The target is an AcrR family transcriptional regulator from Bifidobacterium.

Target sequence: MDDQQLDALHKIRVILRYSLTDAGHAKVTRAVEPSLDDPMTFSANMRFWREQLPQMWLQLIDEGAADGSIVTQYPREASQLLALLLNYWLLPHFYPASKAECRHRVQCLATMMEAIGVPLFDDELVELMVNSAIVACESDK

Starting antibody Fv, with each chain numbered sequentially: VH: QVKLQQSGAEFVKAGASVKLSCKTSGYTRTDDFMHWVKQSPGQGLEWIGEIDPDNGDTNYNQKFKGKATLTVDKSSSTAYMHLNSLTSEDSAVYYCTSGPFYFNSWGQGTTVTVSS VL: DIELTQSPLSLPVSLGDQASISCTSSQSLSYSRFFGLLHWYLQKPGQSPKLLIYTVIIRASGVPDRFSGSGSGTDFTLKISRVEAADLGIYFCSQHQGSTVTFGGGTKLEIK

Folding the sequences together gives this model.
């Protein structure tokens, strides 16, 4: 039996890399972005980011608690922040940013999560996020 | 390891009600939702609903509103599903399963057989 | 509600063959910019369903690496690189986005 399994921290990193590098995912994500100007669509997405997506993050963080790869006093809060910050705060549609500003935000997110015991964003992921079409950190200002 | 132990098979007449139980043992985080799933003959799976074991809040599949009622007893780590006004369409295997977003632990299933 | 359509409904194979199972959603599952929201379960004969792959690509504990998941948007695939007798059963995709959880109709993997 093949028991060569990643711990939860590294499984989450694999998921993030997949999301950041998959062209099909990027295309769908960019296509949906303008619809967020519609109040009904925005309200539905905010409800999803507030009420459902944190539960998925919490389940993954709890796997990390069980295997020791994620040690945090704030599993619920980390889950809520990840859902909100990754889907709203890091979206230049809502918070316009130069590439330098975007790098600063991604580095800030990585630092905050590490400080509370959820060190998801290693240097490779930070670079991948800053250069990713999904985060859409546009230079032009 | 989270383990889910369900109550035994039920043989009931149409029009009756039944209350199924699901007891949790092993590691449990307070945010683990308990879900109920119906598997009809012919093998489809239908989500019935979920309950937060911490505060008792529920969310139901619209199809099962009025049919199913979910409750929890925190002191005994037991979740319950009450099915009312049973018909032959309610004959199925009912699973409890845990996890708020993906189901990583499943009970063994409870068979409900409704006779006319 | 989000409808999941699986294909094929029945998949007869010889031991050692590759197998591929499709799951298509009625709506995109991409409101999370950083997660796939689709999961796979295997129900072996006489058993409860068991988690096989979650978040599109991550194998559950104890699942061998001959199982892989892929996909995005509305189209998702489960592949088995070399089918073994222990792989017999019914495969279900599921999603937990929106107000309800939904399952695909199932794909029965059977040995010729």
């Amino acid at each position: 039996m093949d028991d060569q399994q990643l711990d939860a921290l590294h499984k989450i990193r694999v998921i993030l890399r997949y999301s950041l590098t998959d062209a099909g995912h990027a295309k769908v994500t960019r296509a949906v972005e303008p619809s967020l100007d519609d109040p009904m669509t925005f309200s539905a997405n905010m409800r999803f980011w507030r009420e459902q997506l944190p539960q998925m993050w919490l389940q993954l963080i709890d796997e990390g608690a069980a295997d020791g790869s994620i040690v945090t006093q704030y599993p619920r809060e980390a889950s809520q922040l990840l859902a909100l910050l990754l889907n709203y705060w890091l979206l230049p549609h809502f918070y316009p940013a130069s590439k330098a500003e975007c790098r600063h935000r991604v580095q800030c997110l990585a630092t905050m999560m590490e400080a509370i015991g959820v060190p998801l964003f290693d240097d490779e992921l930070v670079e991948l996020m800053v250069n990713s079409a999904i985060v859409a950190c546009e230079s032009d200002k | 390891q989270v383990k889910l132990q369900q109550s035994g098979a039920e043989f009931v007449k149409a029009g009756a009600s039944v209350k199924l139980s699901c007891k949790t043992s092993g590691y449990t985080r307070t945010d683990d939702f308990m879900h109920w799933v119906k598997q009809s003959p012919g093998q489809g799976l239908e989500w019935i609903g979920e309950i937060d074991p911490d505060n008792g809040d529920t969310n139901y599949n619209q199809k099962f509103k009025g049919k199913a009622t979910l409750t929890v007893d925190k002191s005994s780590s037991t979740a319950y599903m009450h099915l009312n006004s049973l018909t032959s369409e309610d004959s199925a295997v009912y699973y409890c399963t845990s996890g708020p977003f993906y189901f990583n632990s499943w009970g063994q299933g409870t068979t409900v057989t409704v006779s006319s | 509600d989000i409808e999941l359509t699986q294909s094929p409904l029945s998949l007869p194979v010889s031991l050692g063959d590759q197998a591929s199972i499709s799951c298509t959603s009625s709506q995109s599952l991409s409101y999370s910019r950083f997660f796939g929201l689709l999961h796979w379960y295997l129900q072996k004969p006489g058993q409860s369903p068991k988690l096989l792959i979650y978040t599109v690509i991550i194998r559950a504990s104890g699942v061998p690496d001959r199982f892989s998941g892929s996909g995005s948007g509305t189209d998702f695939t489960l592949k088995i690189s070399r089918v073994e007798a222990a792989d017999l059963g019914i495969y279900f995709c599921s999603q937990h986005q929106g107000s309800t959880v939904t399952f695909g109709g199932g794909t029965k993997l059977e040995i010729k």

All structures and binding effects described here come from computational prediction, not from laboratory measurement.

The first variant carries light R33->I in CDR-L1. The arginine lies against target T29, L91 and I134, with hydrogen bonds involving backbone atoms to H25, N87 and I134. The predicted verdict is an impaired binder, so the starting design remains the incumbent, the best so far. No reliable pose emerges, but isoleucine probably lacks the reach and hydrogen bonding this site uses.

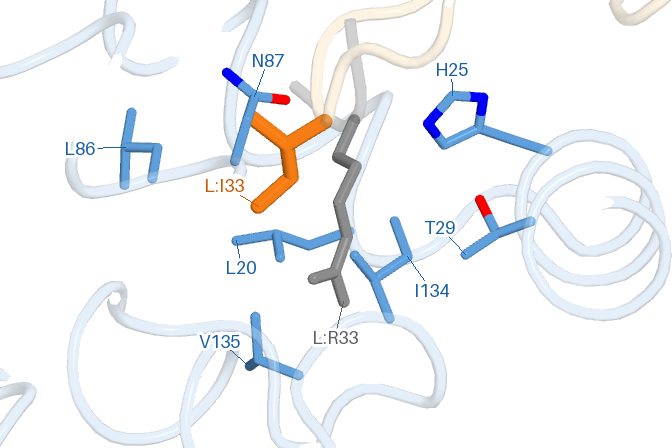
Light R33->I is shown with the old side chain gray, the new one orange, and target residues, including H25, N87 and I134, blue. The close-ups each come from a single predicted structure, whose polar contacts are dashed; a bond that most other predictions lack is treated as absent in the text.

Light S32->R replaces a serine that rests on target L53. This variant is predicted to engage the target far less strongly than the incumbent. Its placement is uncertain, though a long, charged side chain plausibly cannot fit where serine meets leucine.

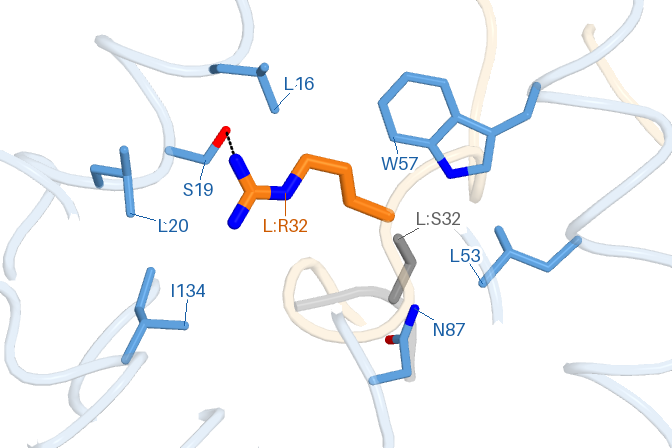
Light S32->R is shown near target L53, W57 and N87.

Light Y31->H and light F35->L come together. The tyrosine touches target V32 and N45, and the phenylalanine I15, M56, W57 and L60; they form backbone hydrogen bonds to W49 and S19, respectively. The pair is computed to destabilize the complex. With no dependable pose, the loss cannot be traced to either mutation.

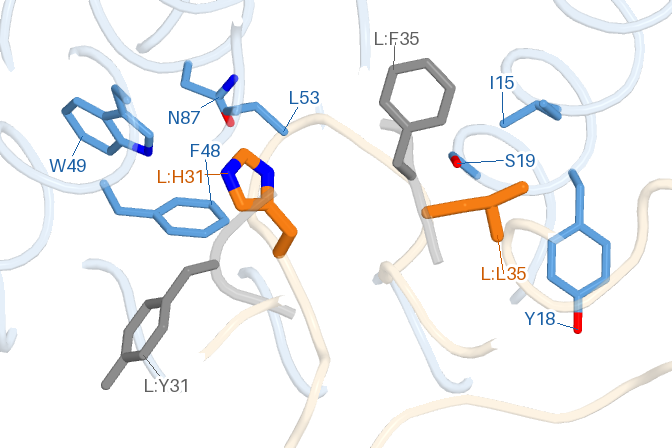
Light F35->L and Y31->H are laid onto the incumbent's pose, near target I15, S19, F48 and W49.

The next variant pairs light F35->V, at that same hydrophobic patch, with heavy F33->Y in CDR-H1, where phenylalanine only grazes target Q55. Modeling suggests that the binder gains affinity, and both mutations enter the incumbent. Heavy Y33 still grazes Q55, while light V35 merely brushes target S19. These sparser contacts do not explain the gain, and neither mutation is tested alone.

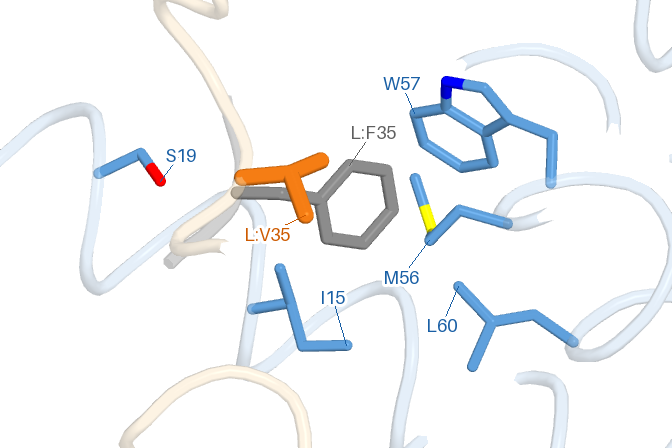
Light F35->V is shown among target I15, S19, M56, W57 and L60.

Heavy Y102->W alters CDR-H3, where tyrosine lies against target Q59, L60 and E63, with a hydrogen bond to E63 and a backbone one to Q59. In silico, the mutation should raise affinity greatly, and it is carried forward. Tryptophan gives up E63, keeps the Q59 and L60 interactions and reaches M56, while neighboring heavy F101 gains target Q52 and Q55. The larger ring system probably covers the nonpolar face of this helix better, outweighing the lost hydrogen bond.

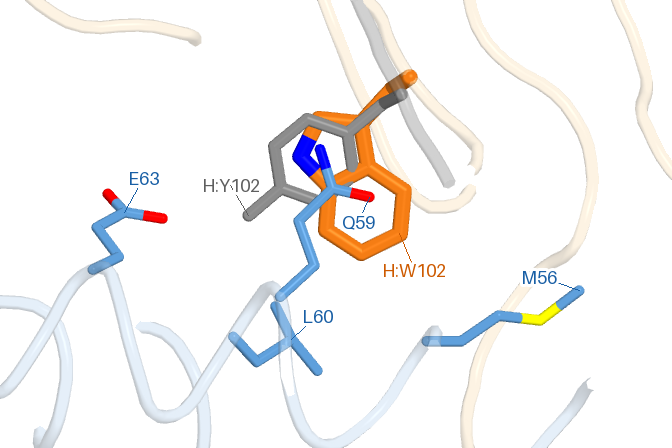
Heavy Y102->W is shown beside target M56, Q59, L60 and E63.

Light Y31->Q is combined with light I57->V in CDR-L2. The tyrosine now contacts target T29, V32, L36, W49 and L91, with backbone hydrogen bonds to N45 and W49; the isoleucine touches V14 and Y18. Following these mutations, predicted binding is enhanced, and the variant becomes the incumbent. Light Q31 keeps the W49 bond and leans on target F48, while light V57 meets I15 and Y18. Elsewhere, heavy R29 and T30 gain contacts with target L58, Q59 and D62. The whole Fv may be settling differently, though neither mutation can take sole credit.

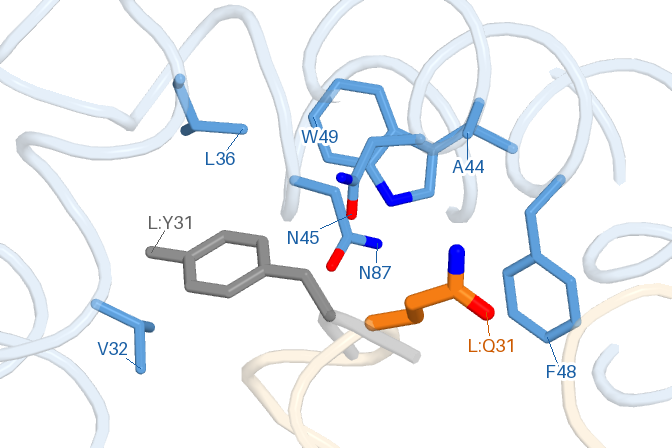
Light Y31->Q is shown near target V32, N45, F48 and W49.

Light Q31->L replaces the glutamine that touches target F48 and bonds to W49. The modeled verdict is an impaired binder, and glutamine stays. Leucine preserves both interactions, so local contacts do not explain the loss. However, heavy R29 loses target P75, and heavy T30 loses L58 and Q59, suggesting that this position influences how the distant heavy loop sits.

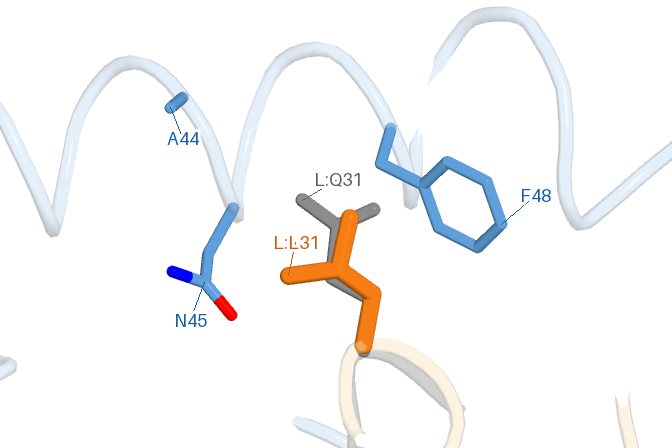
Light Q31->L is shown with target A44, N45 and F48.

Heavy N59->Q lengthens a CDR-H2 residue that only skims target Q52. The variant is expected to engage the target about as strongly as the incumbent, and is not kept. Glutamine finds no lasting contact, so the position probably lies too near the edge for this small change to matter.

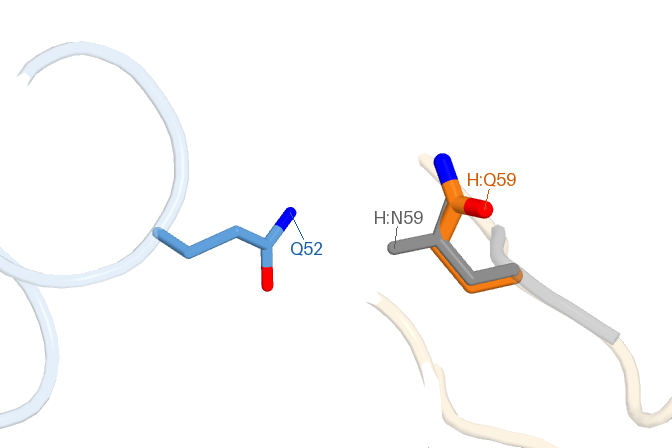
Heavy N59->Q is shown near target Q52.

Heavy F101->V accompanies light I58->E. The phenylalanine spans target F48, Q52, Q55 and M56, with a backbone hydrogen bond to Q59, and the isoleucine sits on K11, V14 and I15. The pair is predicted to destabilize the complex severely and is discarded. No trustworthy pose results. Losing the ring and putting a charge against valine and isoleucine could each be costly, despite the nearby lysine.

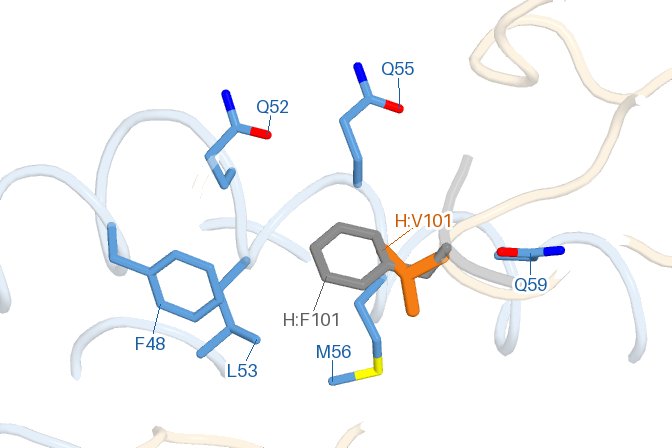
Heavy F101->V is laid onto the incumbent's pose, beside target F48, Q52, Q55 and M56.

Light R33->I returns, now with light A60->L in CDR-L2. The arginine engages target H25, N87, L91 and I134, whereas the alanine has no persistent partner. Modeling suggests that the binder loses much affinity, so the incumbent stands. Light I33 contacts target L16 and S19 instead, its loop neighbors find new partners, and light L60 scarcely reaches target K11. CDR-L1 appears to shift without its arginine, consistent with the single mutation's result, although the leucine may contribute.

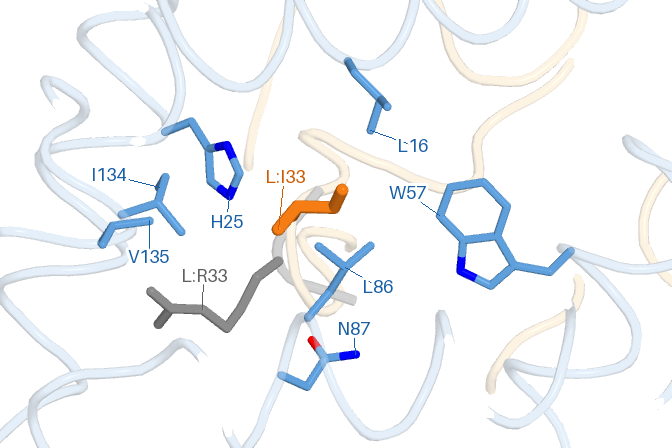
Light R33->I is shown among target L16, H25, N87 and I134.

Heavy T28->Y is tried with light F34->L. The threonine touches target D62, while the phenylalanine nestles among L16, L20, L86, M129 and I134, with a backbone hydrogen bond to S19. Following these mutations, computed binding is sharply reduced, and neither is kept. Heavy Y28 holds no stable contact, and light L34 retains only target L16. An underfilled hydrophobic pocket is a likely cause, but the heavy loop also loses contacts.

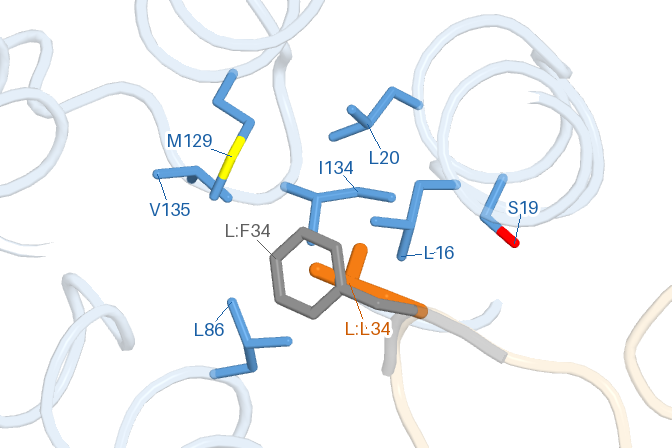
Light F34->L is shown with target L16, L20, L86, M129 and I134.

Heavy W102->Y restores the starting residue where tryptophan covers target M56, Q59 and L60. In silico, this should lower affinity, so tryptophan remains. Tyrosine holds only M56 and lacks the backbone hydrogen bond to Q59. Heavy T30 also lets go of target D62, although heavy D31 gains a salt bridge to target R76. Exchanges in both directions thus support a preference for the larger aromatic surface.

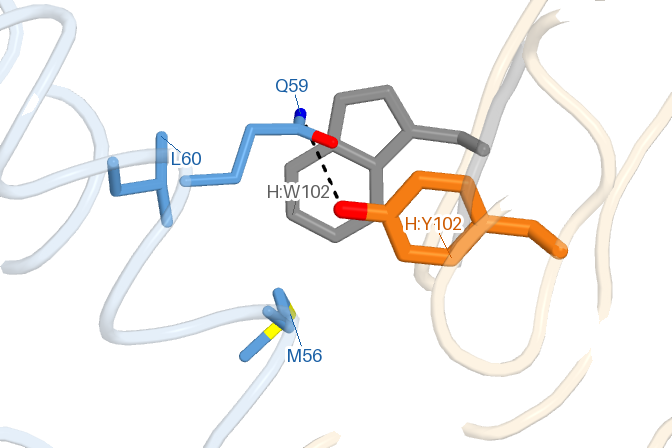
Heavy W102->Y is shown beside target M56, Q59 and L60.

Heavy G99->N in CDR-H3 is paired with light I58->W. The glycine hardly meets target Q59, and the isoleucine rests on K11, V14 and I15. The predicted verdict is a greatly impaired binder, leaving the incumbent in place. Heavy N99 now presses on Q59, and light W58 adds target D3 to the existing partners, but heavy R29 and T30 lose contacts. Extra bulk at either site may push the Fv out of position.

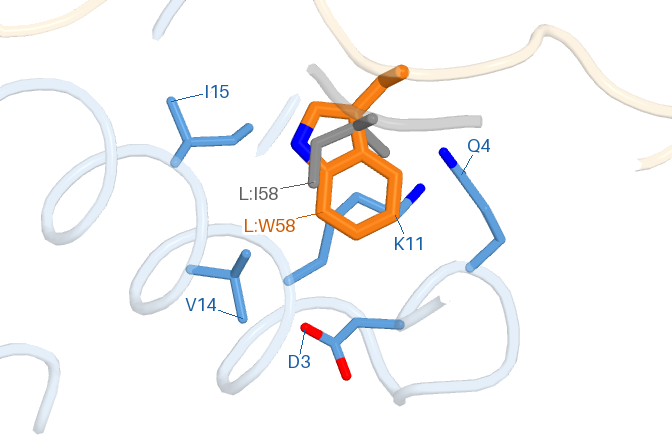
Light I58->W is shown near target D3, K11, V14 and I15.

Heavy R29->F comes with light I58->V. The arginine contacts target L58 and P75 and forms a salt bridge with D62, though it lies near the like-charged R76; the isoleucine again covers K11, V14 and I15. This variant is predicted to engage the target far less strongly than the incumbent and is dropped. Its pose is unresolved, so the missing salt bridge and the shorter aliphatic side chain are only possible causes.

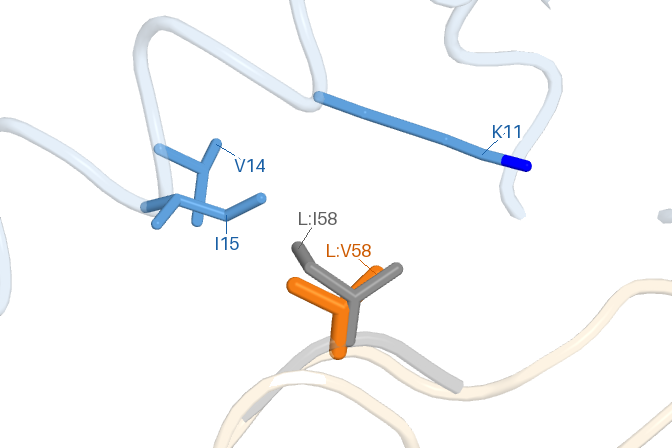
Light I58->V is laid onto the incumbent's pose, next to target K11, V14 and I15.

The best design overall carries heavy F33->Y and Y102->W with light Y31->Q, F35->V and I57->V. It is predicted to bind far better than the start, through a confidently modeled interface.

Final sequence: VH: QVKLQQSGAEFVKAGASVKLSCKTSGYTRTDDYMHWVKQSPGQGLEWIGEIDPDNGDTNYNQKFKGKATLTVDKSSSTAYMHLNSLTSEDSAVYYCTSGPFWFNSWGQGTTVTVSS VL: DIELTQSPLSLPVSLGDQASISCTSSQSLSQSRFVGLLHWYLQKPGQSPKLLIYTVVIRASGVPDRFSGSGSGTDFTLKISRVEAADLGIYFCSQHQGSTVTFGGGTKLEIK

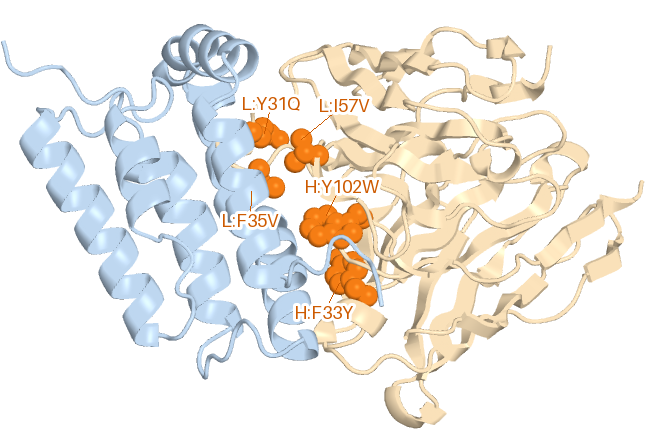
The final complex is shown with the target pale blue, the binder pale orange, and side chains that differ from the start as orange spheres.

The predictions favor a binder that lays aromatic rings along the target helix bearing M56, Q59 and L60. Tryptophan at heavy 102 is the best-supported choice, with heavy F101 alongside. In CDR-L1, single mutations favor glutamine over leucine at light 31, small serine over arginine at light 32, and long, hydrogen-bonding arginine over isoleucine at light 33.

Paired mutations give less certain support for phenylalanine at light 34 in the hydrophobic pocket, medium-sized, nonpolar isoleucine at light 58, and arginine at heavy 29 opposite target D62. Valine suffices at light 35, where it ends up against target I15, M56 and W57. The models disfavor shrinking the aromatic anchors at heavy 101, heavy 102 and light 34, changing the size or charge of light 58, and loosening heavy R29 and T30 from the target, even in exchange for new contacts elsewhere.